Burying a greasy surface is favorable, but burying a charge or a backbone amide is costly unless it finds a partner. This site on 3-dehydroquinate dehydratase from Lentilactobacillus posed both problems to an 81-residue minibinder, with nonpolar and charged residues lying side by side. All structures and outcomes here were computed rather than measured.

Target sequence: MIDIEFNRDKKTVADLIKLAHHQHIPVILSNHDFQATPDQQTLISRFQQMAARNADIAKIAVMPQNSQDVLTLLTATTIANQKLTIPLISMSMGELGKISRITGPQFGSTLSFATVGRASAPGQLSVEDVRKSFKILN

Starting binder: LRLTTPSASGRRVTLDQEPYLDLTEDEAIDLALASGRFQVNVGVAGDTTVVELVPIDPDTDEPDYDAVRLVLPLEDGRFVR

Modelled complex:
Amino acid sequence: MIDIEFNRDKKTVADLIKLAHHQHIPVILSNHDFQATPDQQTLISRFQQMAARNADIAKIAVMPQNSQDVLTLLTATTIANQKLTIPLISMSMGELGKISRITGPQFGSTLSFATVGRASAPGQLSVEDVRKSFKILN
Amino acid sequence: LRLTTPSASGRRVTLDQEPYLDLTEDEAIDLALASGRFQVNVGVAGDTTVVELVPIDPDTDEPDYDAVRLVLPLEDGRFVR
């Protein structure tokens, strides 16, 4: 499958989705905010727009500035999961958002990601630690 | 290729059976890292492992999330094409 940034040129994104689906390739639409966490309604609306644009999976990653921002991401994921039929991927980044990477299934996030080949950065988990955490929580 | 997941509708997205490389998770990750062209992210969904390849911008040496990213499911520790 392929992952396409949601905020790219809309016609380019639409053309890529059509091409991928014509070739039977599933599409993740994703949005990354490396600076901040948008409000709850903005996050829910982005998930809804990704689904409305025929994404097979909707993905949002955001940077928390405080603990409330982590709750905002998790709350938006929970609400969007109740409204949408496609799988969701969400994460609150950084060390502060680490809990969102391991509690994903409890809030409607299907996947958790870890970066490989770099030293453990703040807020990242090893693949093994993610697997262990999923077993404990599910 | 499709990811298998339970949904609220009860519909499952099933991974298609495709020819794939007979590589372990570690071998596939090492190959992508050795290329120097990708940041490798590994995703976990229950028992399913997914590898995300993010192109590295040669000018900034940073992962380019504006580029199209490849997401490759691993089935029993093997890539599925």
């Amino acid at each position: 499958m392929i992952d396409i940034e949601f905020n790219r040129d809309k016609k380019t994104v639409a053309d890529l989705i059509k091409l991928a689906h014509h070739q039977h390739i599933p599409v993740i639409l994703s949005n990354h905010d490396f600076q901040a966490t948008p409000d709850q309604q903005t996050l829910i609306s982005r998930f809804q727009q990704m689904a409305a644009r025929n994404a097979d999976i909707a993905k949002i990653a955001v940077m928390p500035q405080n603990s409330q921002d982590v709750l905002t991401l998790l709350t938006a994921t929970t609400i969007a999961n109740q409204k949408l039929t496609i799988p969701l991927i969400s994460m609150s980044m950084g060390e502060l958002g680490k809990i969102s990477r391991i509690t994903g299934p409890q809030f409607g996030s299907t996947l958790s990601f870890a970066t490989v080949g770099r030293a453990s950065a703040p807020g990242q988990l090893s693949v093994e630690d993610v697997r262990k955490s999923f077993k404990i929580l599910n | 290729l499709r990811l298998t997941t339970p949904s609220a509708s009860g519909r499952r997205v099933t991974l298609d059976q495709e020819p794939y490389l007979d590589l372990t998770e570690d071998e596939a990750i090492d190959l992508a890292l050795a290329s120097g062209r990708f940041q490798v992210n590994v995703g976990v969904a229950g028992d399913t492992t997914v590898v995300e390849l993010v192109p590295i911008d040669p000018d900034t040496d940073e992962p380019d999330y504006d580029a199209v990213r490849l997401v490759l499911p691993l089935e029993d520790g093997r890539f599925v094409r």

Each step edited the incumbent, the best binder so far. The first incumbent was the starting design, which had no reliable predicted placement on the target.

## Step 1: Val68Arg

Val68Arg, in a binder loop, ranked worse than the start. Neither version docked convincingly, so the cost of trading a small hydrophobe for a long cation could not be traced to a contact.

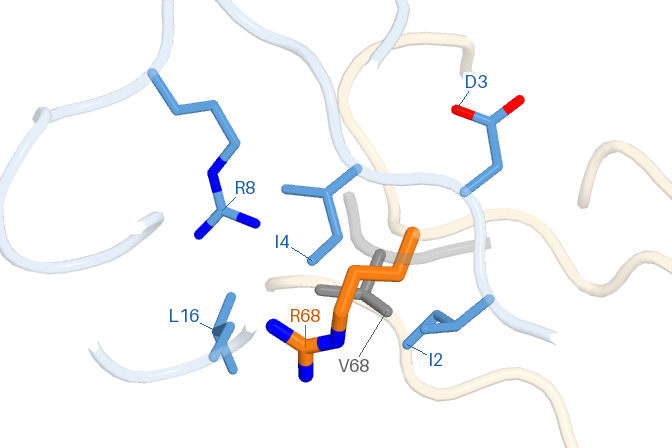
Val68Arg, with the old side chain in gray, the new in orange, and target Ile2, Asp3, Ile4, Arg8 and Leu16 in blue. Throughout, dashed lines are the polar contacts of just the one model drawn; the discussion ignores those that don't recur across predictions.

## Step 2: Leu70Ile

Leu70Ile left predicted affinity about the same. Moving the side-chain branch nearer the backbone of the binder's fifth strand did not settle the placement.

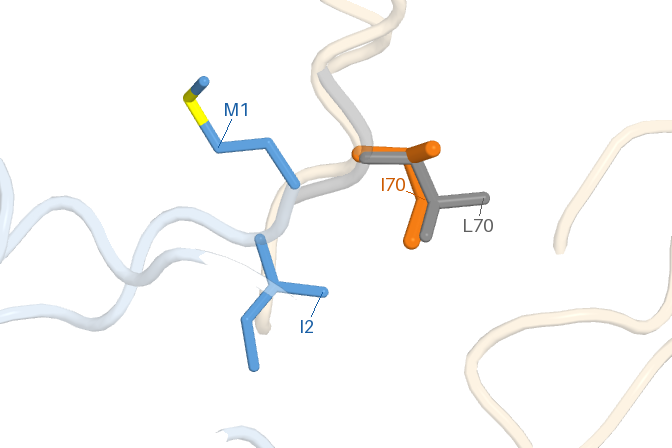
Leu70Ile with target Met1 and Ile2.

## Step 3: Glu25Tyr

The predicted effect of Glu25Tyr was roughly neutral. With either an acid or an aromatic ring at this spot in the binder's first helix, the complex remained uncertain.

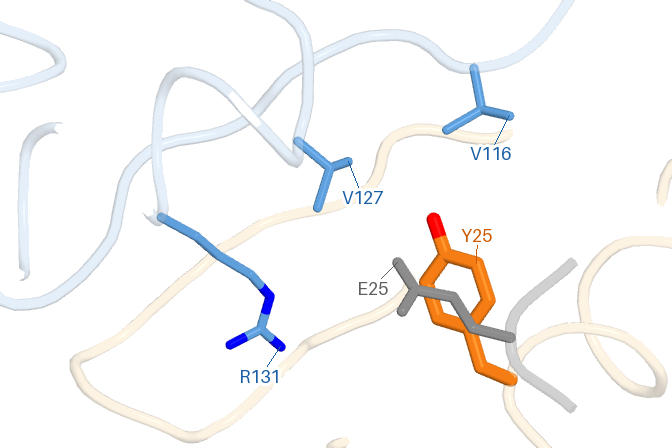
Glu25Tyr with target Val116, Val127 and Arg131.

## Step 4: Leu3Ser/Ala45Phe

Leu3Ser/Ala45Phe ranked about level with the start. The binder lost hydrophobic bulk on its first strand and gained some on its third, but no dependable binding mode emerged.

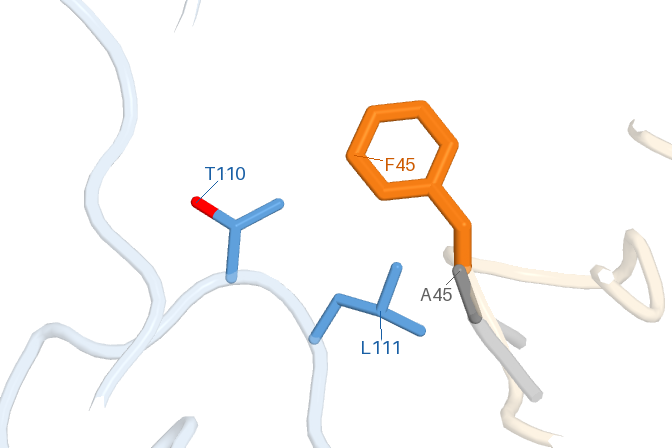
Ala45Phe with target Thr110 and Leu111.

## Step 5: Ala45His

Ala45His made little difference to predicted binding. A polar ring in place of the methyl group left the docking unresolved, and the start remained the incumbent.

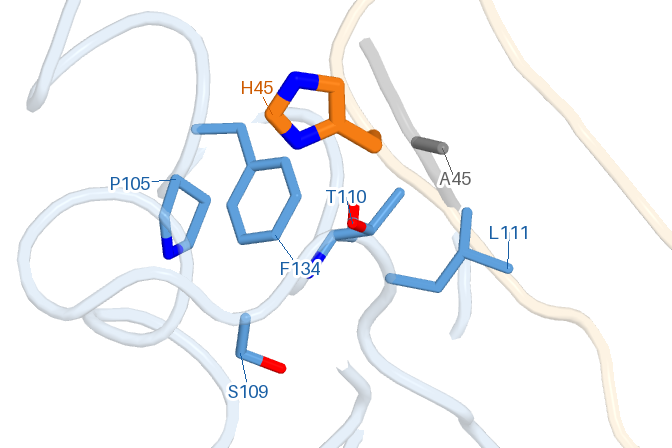
Ala45His with target Pro105, Ser109, Thr110, Leu111 and Phe134.

## Step 6: Glu25Asp

Glu25Asp ranked better and was carried forward. The binder now took up a credible position, yet Asp25, one methylene shorter with the same charge, made no lasting contact with the target. Its contacts therefore did not explain the gain.

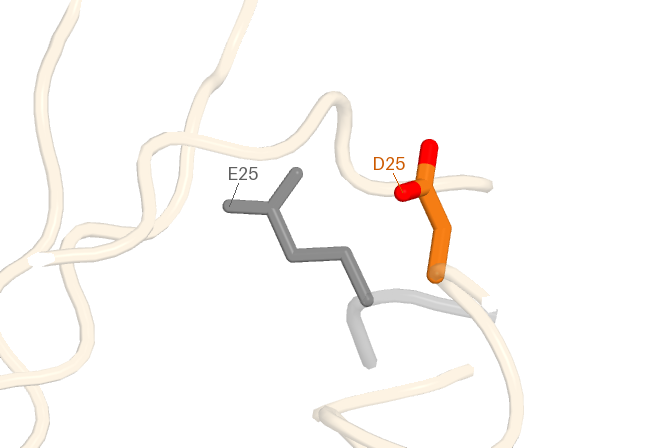
Glu25Asp, with the old binder laid onto the new pose and no target residue near enough to draw.

## Step 7: Asp25Glu/Asp66Leu

Predicted affinity rose with Asp25Glu/Asp66Leu, and both edits were kept. The restored Glu25 formed a salt bridge with target Arg131, which Asp25 had not made. In a binder loop, Leu66 retained the backbone hydrogen bond to target Arg8 and added packing against target Glu5. Elsewhere, binder Leu1 met target Ile25, and binder Gln39 and Val40 engaged target Val116.

Glutamate's longer reach and the removal of an acid near target Glu5 may both have helped. The new incumbent differed from the start only by Leu66, so that edit was beneficial when position 25 was glutamate.

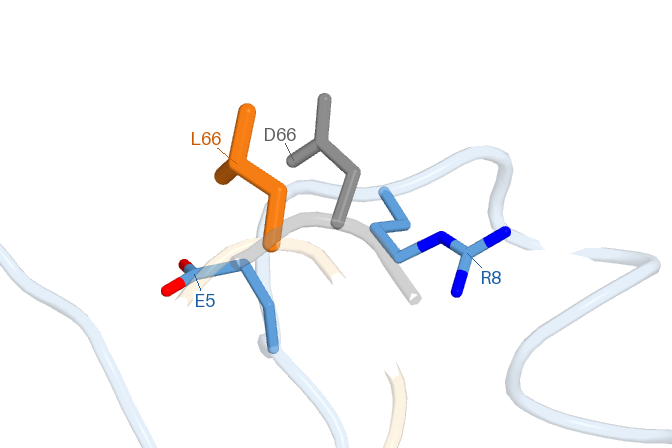
Asp66Leu with target Glu5 and Arg8.

## Step 8: Gly46Phe

Gly46Phe ranked far worse. The loop glycine had only grazed target Phe134, and with phenylalanine the binder could no longer be placed reliably. The ring may have lacked room, or the loop may have needed backbone angles that favor glycine.

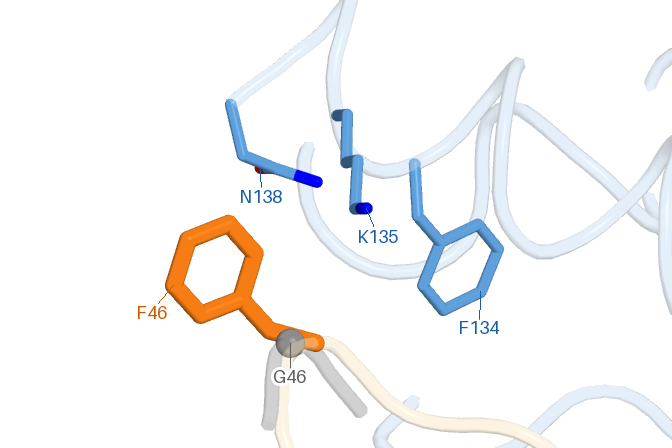
Gly46Phe with target Phe134, Lys135 and Asn138.

## Step 9: Leu1His/Val71Ile

Leu1His/Val71Ile was predicted to bind more weakly and was dropped. At the binder's N-terminus, His1 still rested on target Ile25 and added a hydrogen bond to the backbone of target Gln23. On the fifth strand, Ile71 preserved backbone pairing and packing with target Met1 but exchanged target Ile28 for Asp3. Setting a hydrocarbon against an acid may have been a poor trade, though neither edit was isolated.

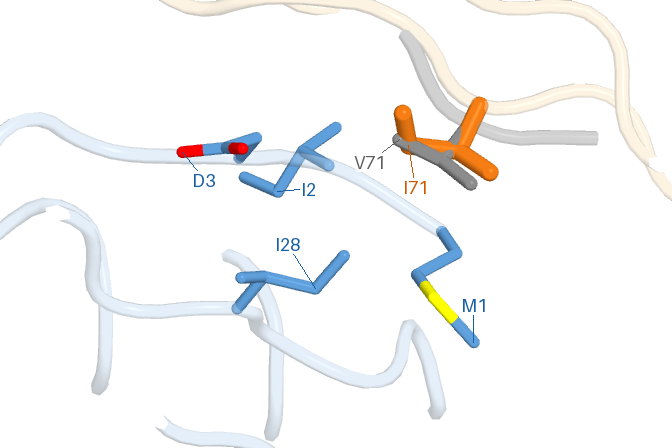
Val71Ile with target Met1, Ile2, Asp3 and Ile28.

## Step 10: Leu70Arg

Leu70Arg had a negative predicted effect. Leucine had lightly brushed target Met1 and Ile2, and arginine did the same while also reaching toward target Ile25. Binder Leu33 gained packing on target Val116, whereas binder Gln39 lost its hydrogen bond to that residue's backbone. The nonpolar neighbors probably offered the new charge little compensation.

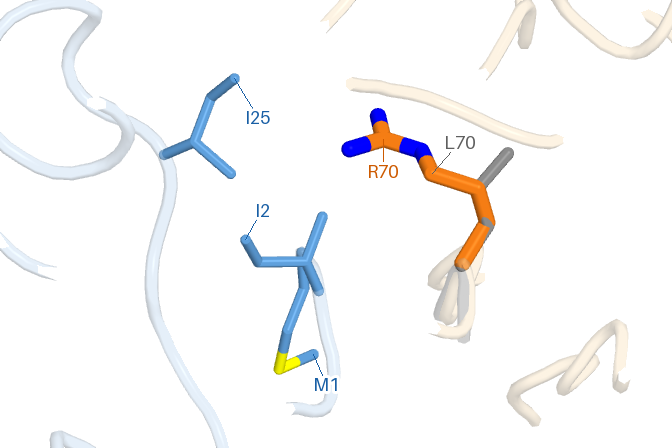
Leu70Arg with target Met1, Ile2 and Ile25.

## Step 11: Ala45Gln/Val71Phe

With Ala45Gln/Val71Phe, predicted affinity fell sharply. Binder Ala45 had sat against target Leu111, and binder Val71 had paired with target Met1 while touching target Ile28. Enlarging both strand residues left no trustworthy complex. Crowding was a plausible cause, but either edit could have been responsible.

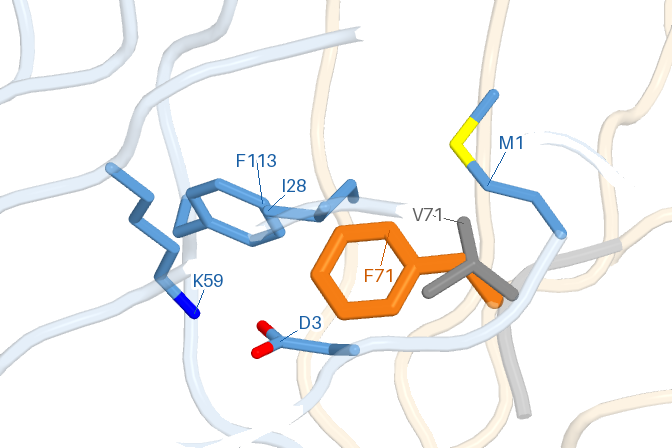
Val71Phe with target Met1, Asp3, Ile28, Lys59 and Phe113.

## Step 12: Val50Ala

Val50Ala was predicted to bind far more weakly. From the binder's fourth strand, valine had covered target Leu111 and Phe113, and with alanine the docking became uncertain. So large a loss from two methyl groups suggested that they supported this hydrophobic patch, the binder's own sheet, or both.

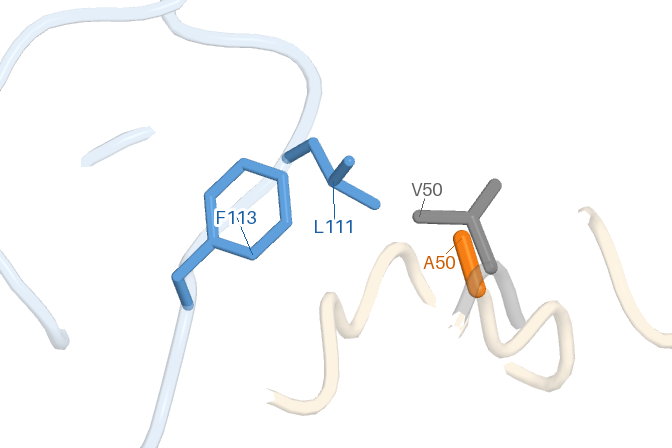
Val50Ala with target Leu111 and Phe113.

## Step 13: Glu52Met

Glu52Met was predicted to bind more tightly and joined the incumbent. On the fourth strand, glutamate had touched target Phe113 and formed a salt bridge with target Lys59, but it also lay close to the like charge of target Asp3. Methionine packed against both Asp3 and Phe113. Relief of that repulsion, with a side chain easier to bury, probably outweighed the lost bridge.

Binder Arg69 also traded a hydrogen bond to target Ser30 for a salt bridge with target Glu5. Binder Gln39 lost its bond to target Val116, and binder Val71 its contact with target Ile28.

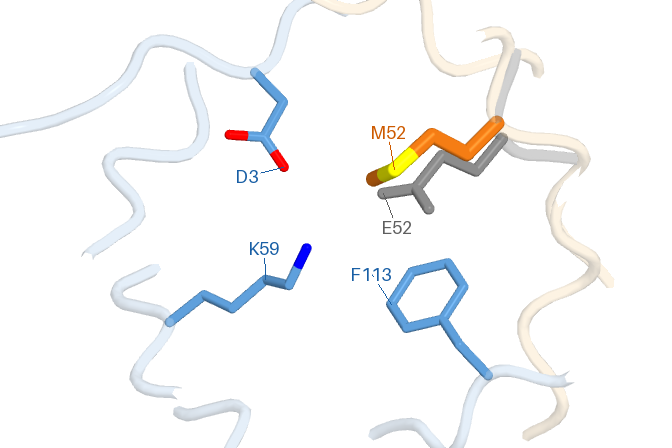
Glu52Met with target Asp3, Lys59 and Phe113.

## Step 14: Phe79Val

The predicted effect of Phe79Val was positive, and the edit was retained. Neither loop residue touched the target consistently, and elsewhere binder Leu3 lost its packing on target Leu16. The contacts left this improvement unexplained.

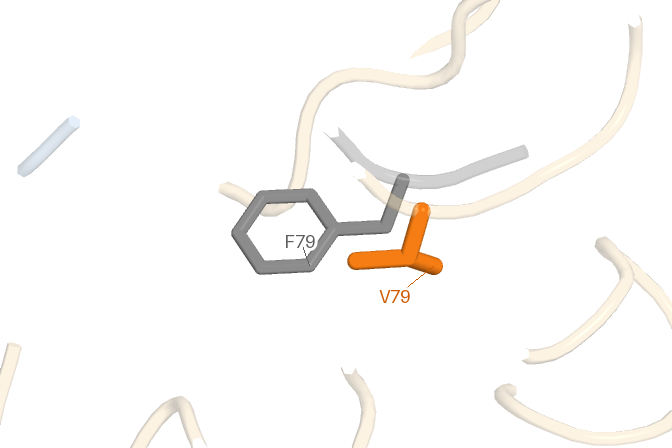
Phe79Val, with no target residue near enough to draw.

## Step 15: Leu1Phe/Gly46Leu

Leu1Phe/Gly46Leu ranked far worse than the incumbent. Leu46 pressed against target Pro105, Phe134 and Asn138, where glycine had only skimmed Phe134, but Phe1 gave up target Ile25. Binder Tyr65 also lost target His32 and Phe34, and binder Met52 lost target Asp3. Bulk at position 46 may have shifted the binder, consistent with step 8, although Phe1 could have shared the blame.

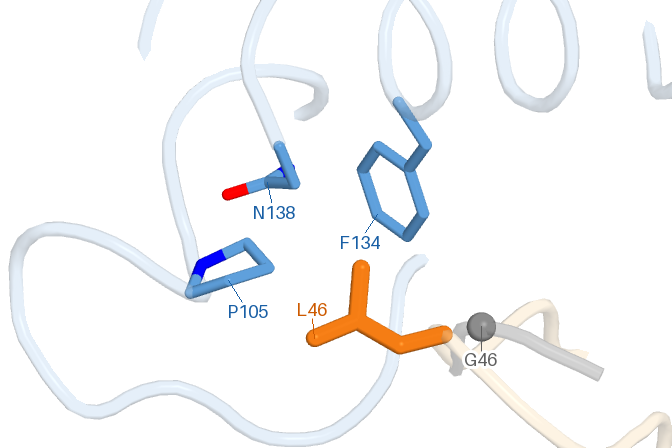
Gly46Leu with target Pro105, Phe134 and Asn138.

## Step 16: Ala67Arg/Val71Ile

Predicted affinity fell with Ala67Arg/Val71Ile. The loop alanine had scarcely reached target Asp3 and Arg8. Arg67 paired its backbone with target Glu5 but lay against target Arg8, bringing positive charges together. Ile71 held on to target Met1 and added target Asp3 and Ile28.

Binder Leu1 and Leu3 gained packing, while binder Pro6 lost its hydrogen bond to target Arg8, and binder Met52 and Leu66 lost target Asp3 and Glu5, respectively. Repulsion was a reasonable suspect, but so was Ile71, present in the weaker pair of step 9 too.

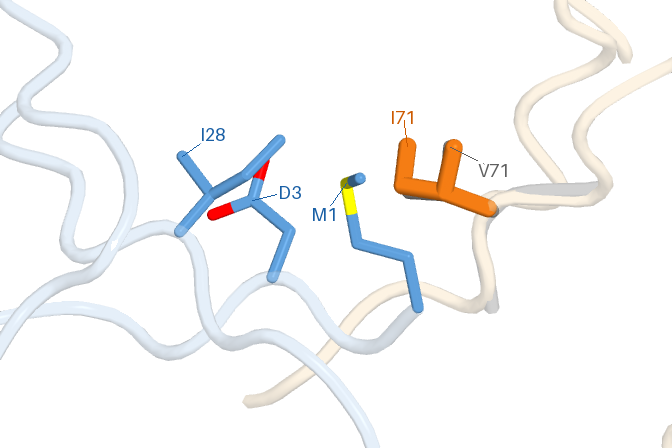
Val71Ile with target Met1, Asp3 and Ile28.

## Step 17: Glu25Val/Val50Phe

Glu25Val/Val50Phe ranked worse. Val25 forfeited the salt bridge with target Arg131 and found no steady replacement, while Phe50 leaned on target Leu111 instead of target Phe113. Either the missing charge pair or the altered packing could have accounted for the decline.

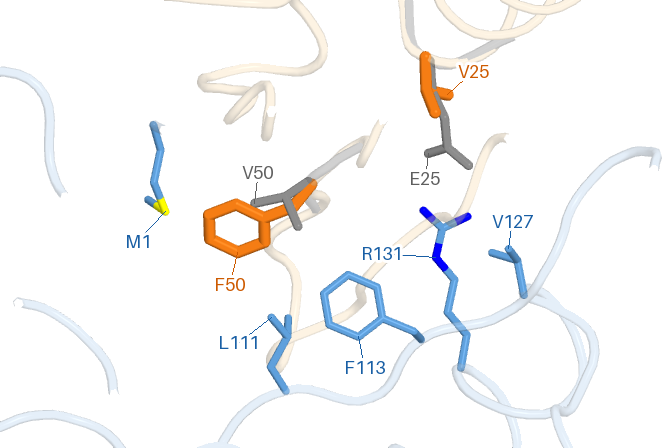
Val50Phe and Glu25Val with target Met1, Leu111, Phe113, Val127 and Arg131.

## The final design

The best design came from step 14 and ranked far better than the start, with a confidently predicted interface. It carried Glu52Met/Asp66Leu/Phe79Val, position 25 having returned to glutamate.

Final binder: LRLTTPSASGRRVTLDQEPYLDLTEDEAIDLALASGRFQVNVGVAGDTTVVMLVPIDPDTDEPDYLAVRLVLPLEDGRVVR

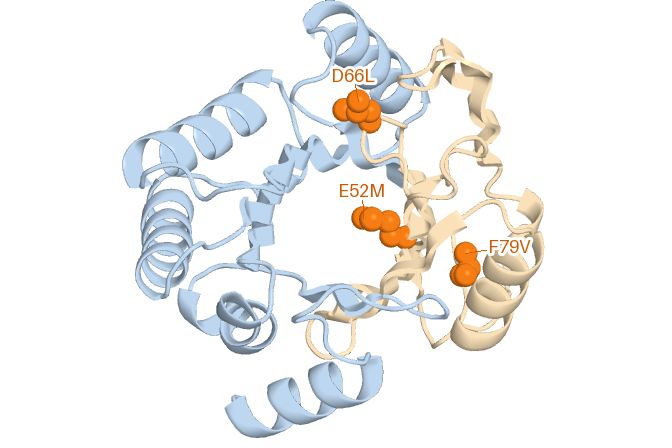
The final complex, with the target in pale blue, the binder in pale orange and the side chains changed by Glu52Met/Asp66Leu/Phe79Val as orange spheres.

## What the target wanted

The predictions favored a binder that paired backbones with the target along two stretches. Binder Val40, Val42 and Val44 bonded to target Val116, Ala114 and Ser112, while binder Arg69 and Val71 bonded to target Asp3 and Met1.

Around those strands, they favored nonpolar side chains of modest size: binder Ala45 on target Leu111, Val50 and Met52 on target Phe113, and Val71 on target Met1. Uncharged residues at binder positions 52 and 66 outranked acids near target Asp3 and Glu5, and binder Tyr65 supplied aromatic packing on target His32 and Phe34. The retained salt bridges joined binder Glu25 to target Arg131 and binder Arg69 to target Asp3 and Glu5. Valine was preferred to phenylalanine at binder position 79, for no evident interface reason.

The predictions argued against bulk at binder Gly46, trimming Val50 to alanine, and arginine at position 70. More tentatively, because those edits came in pairs, they disfavored enlarging binder Val71, replacing binder Leu1, and placing a positive charge beside target Arg8.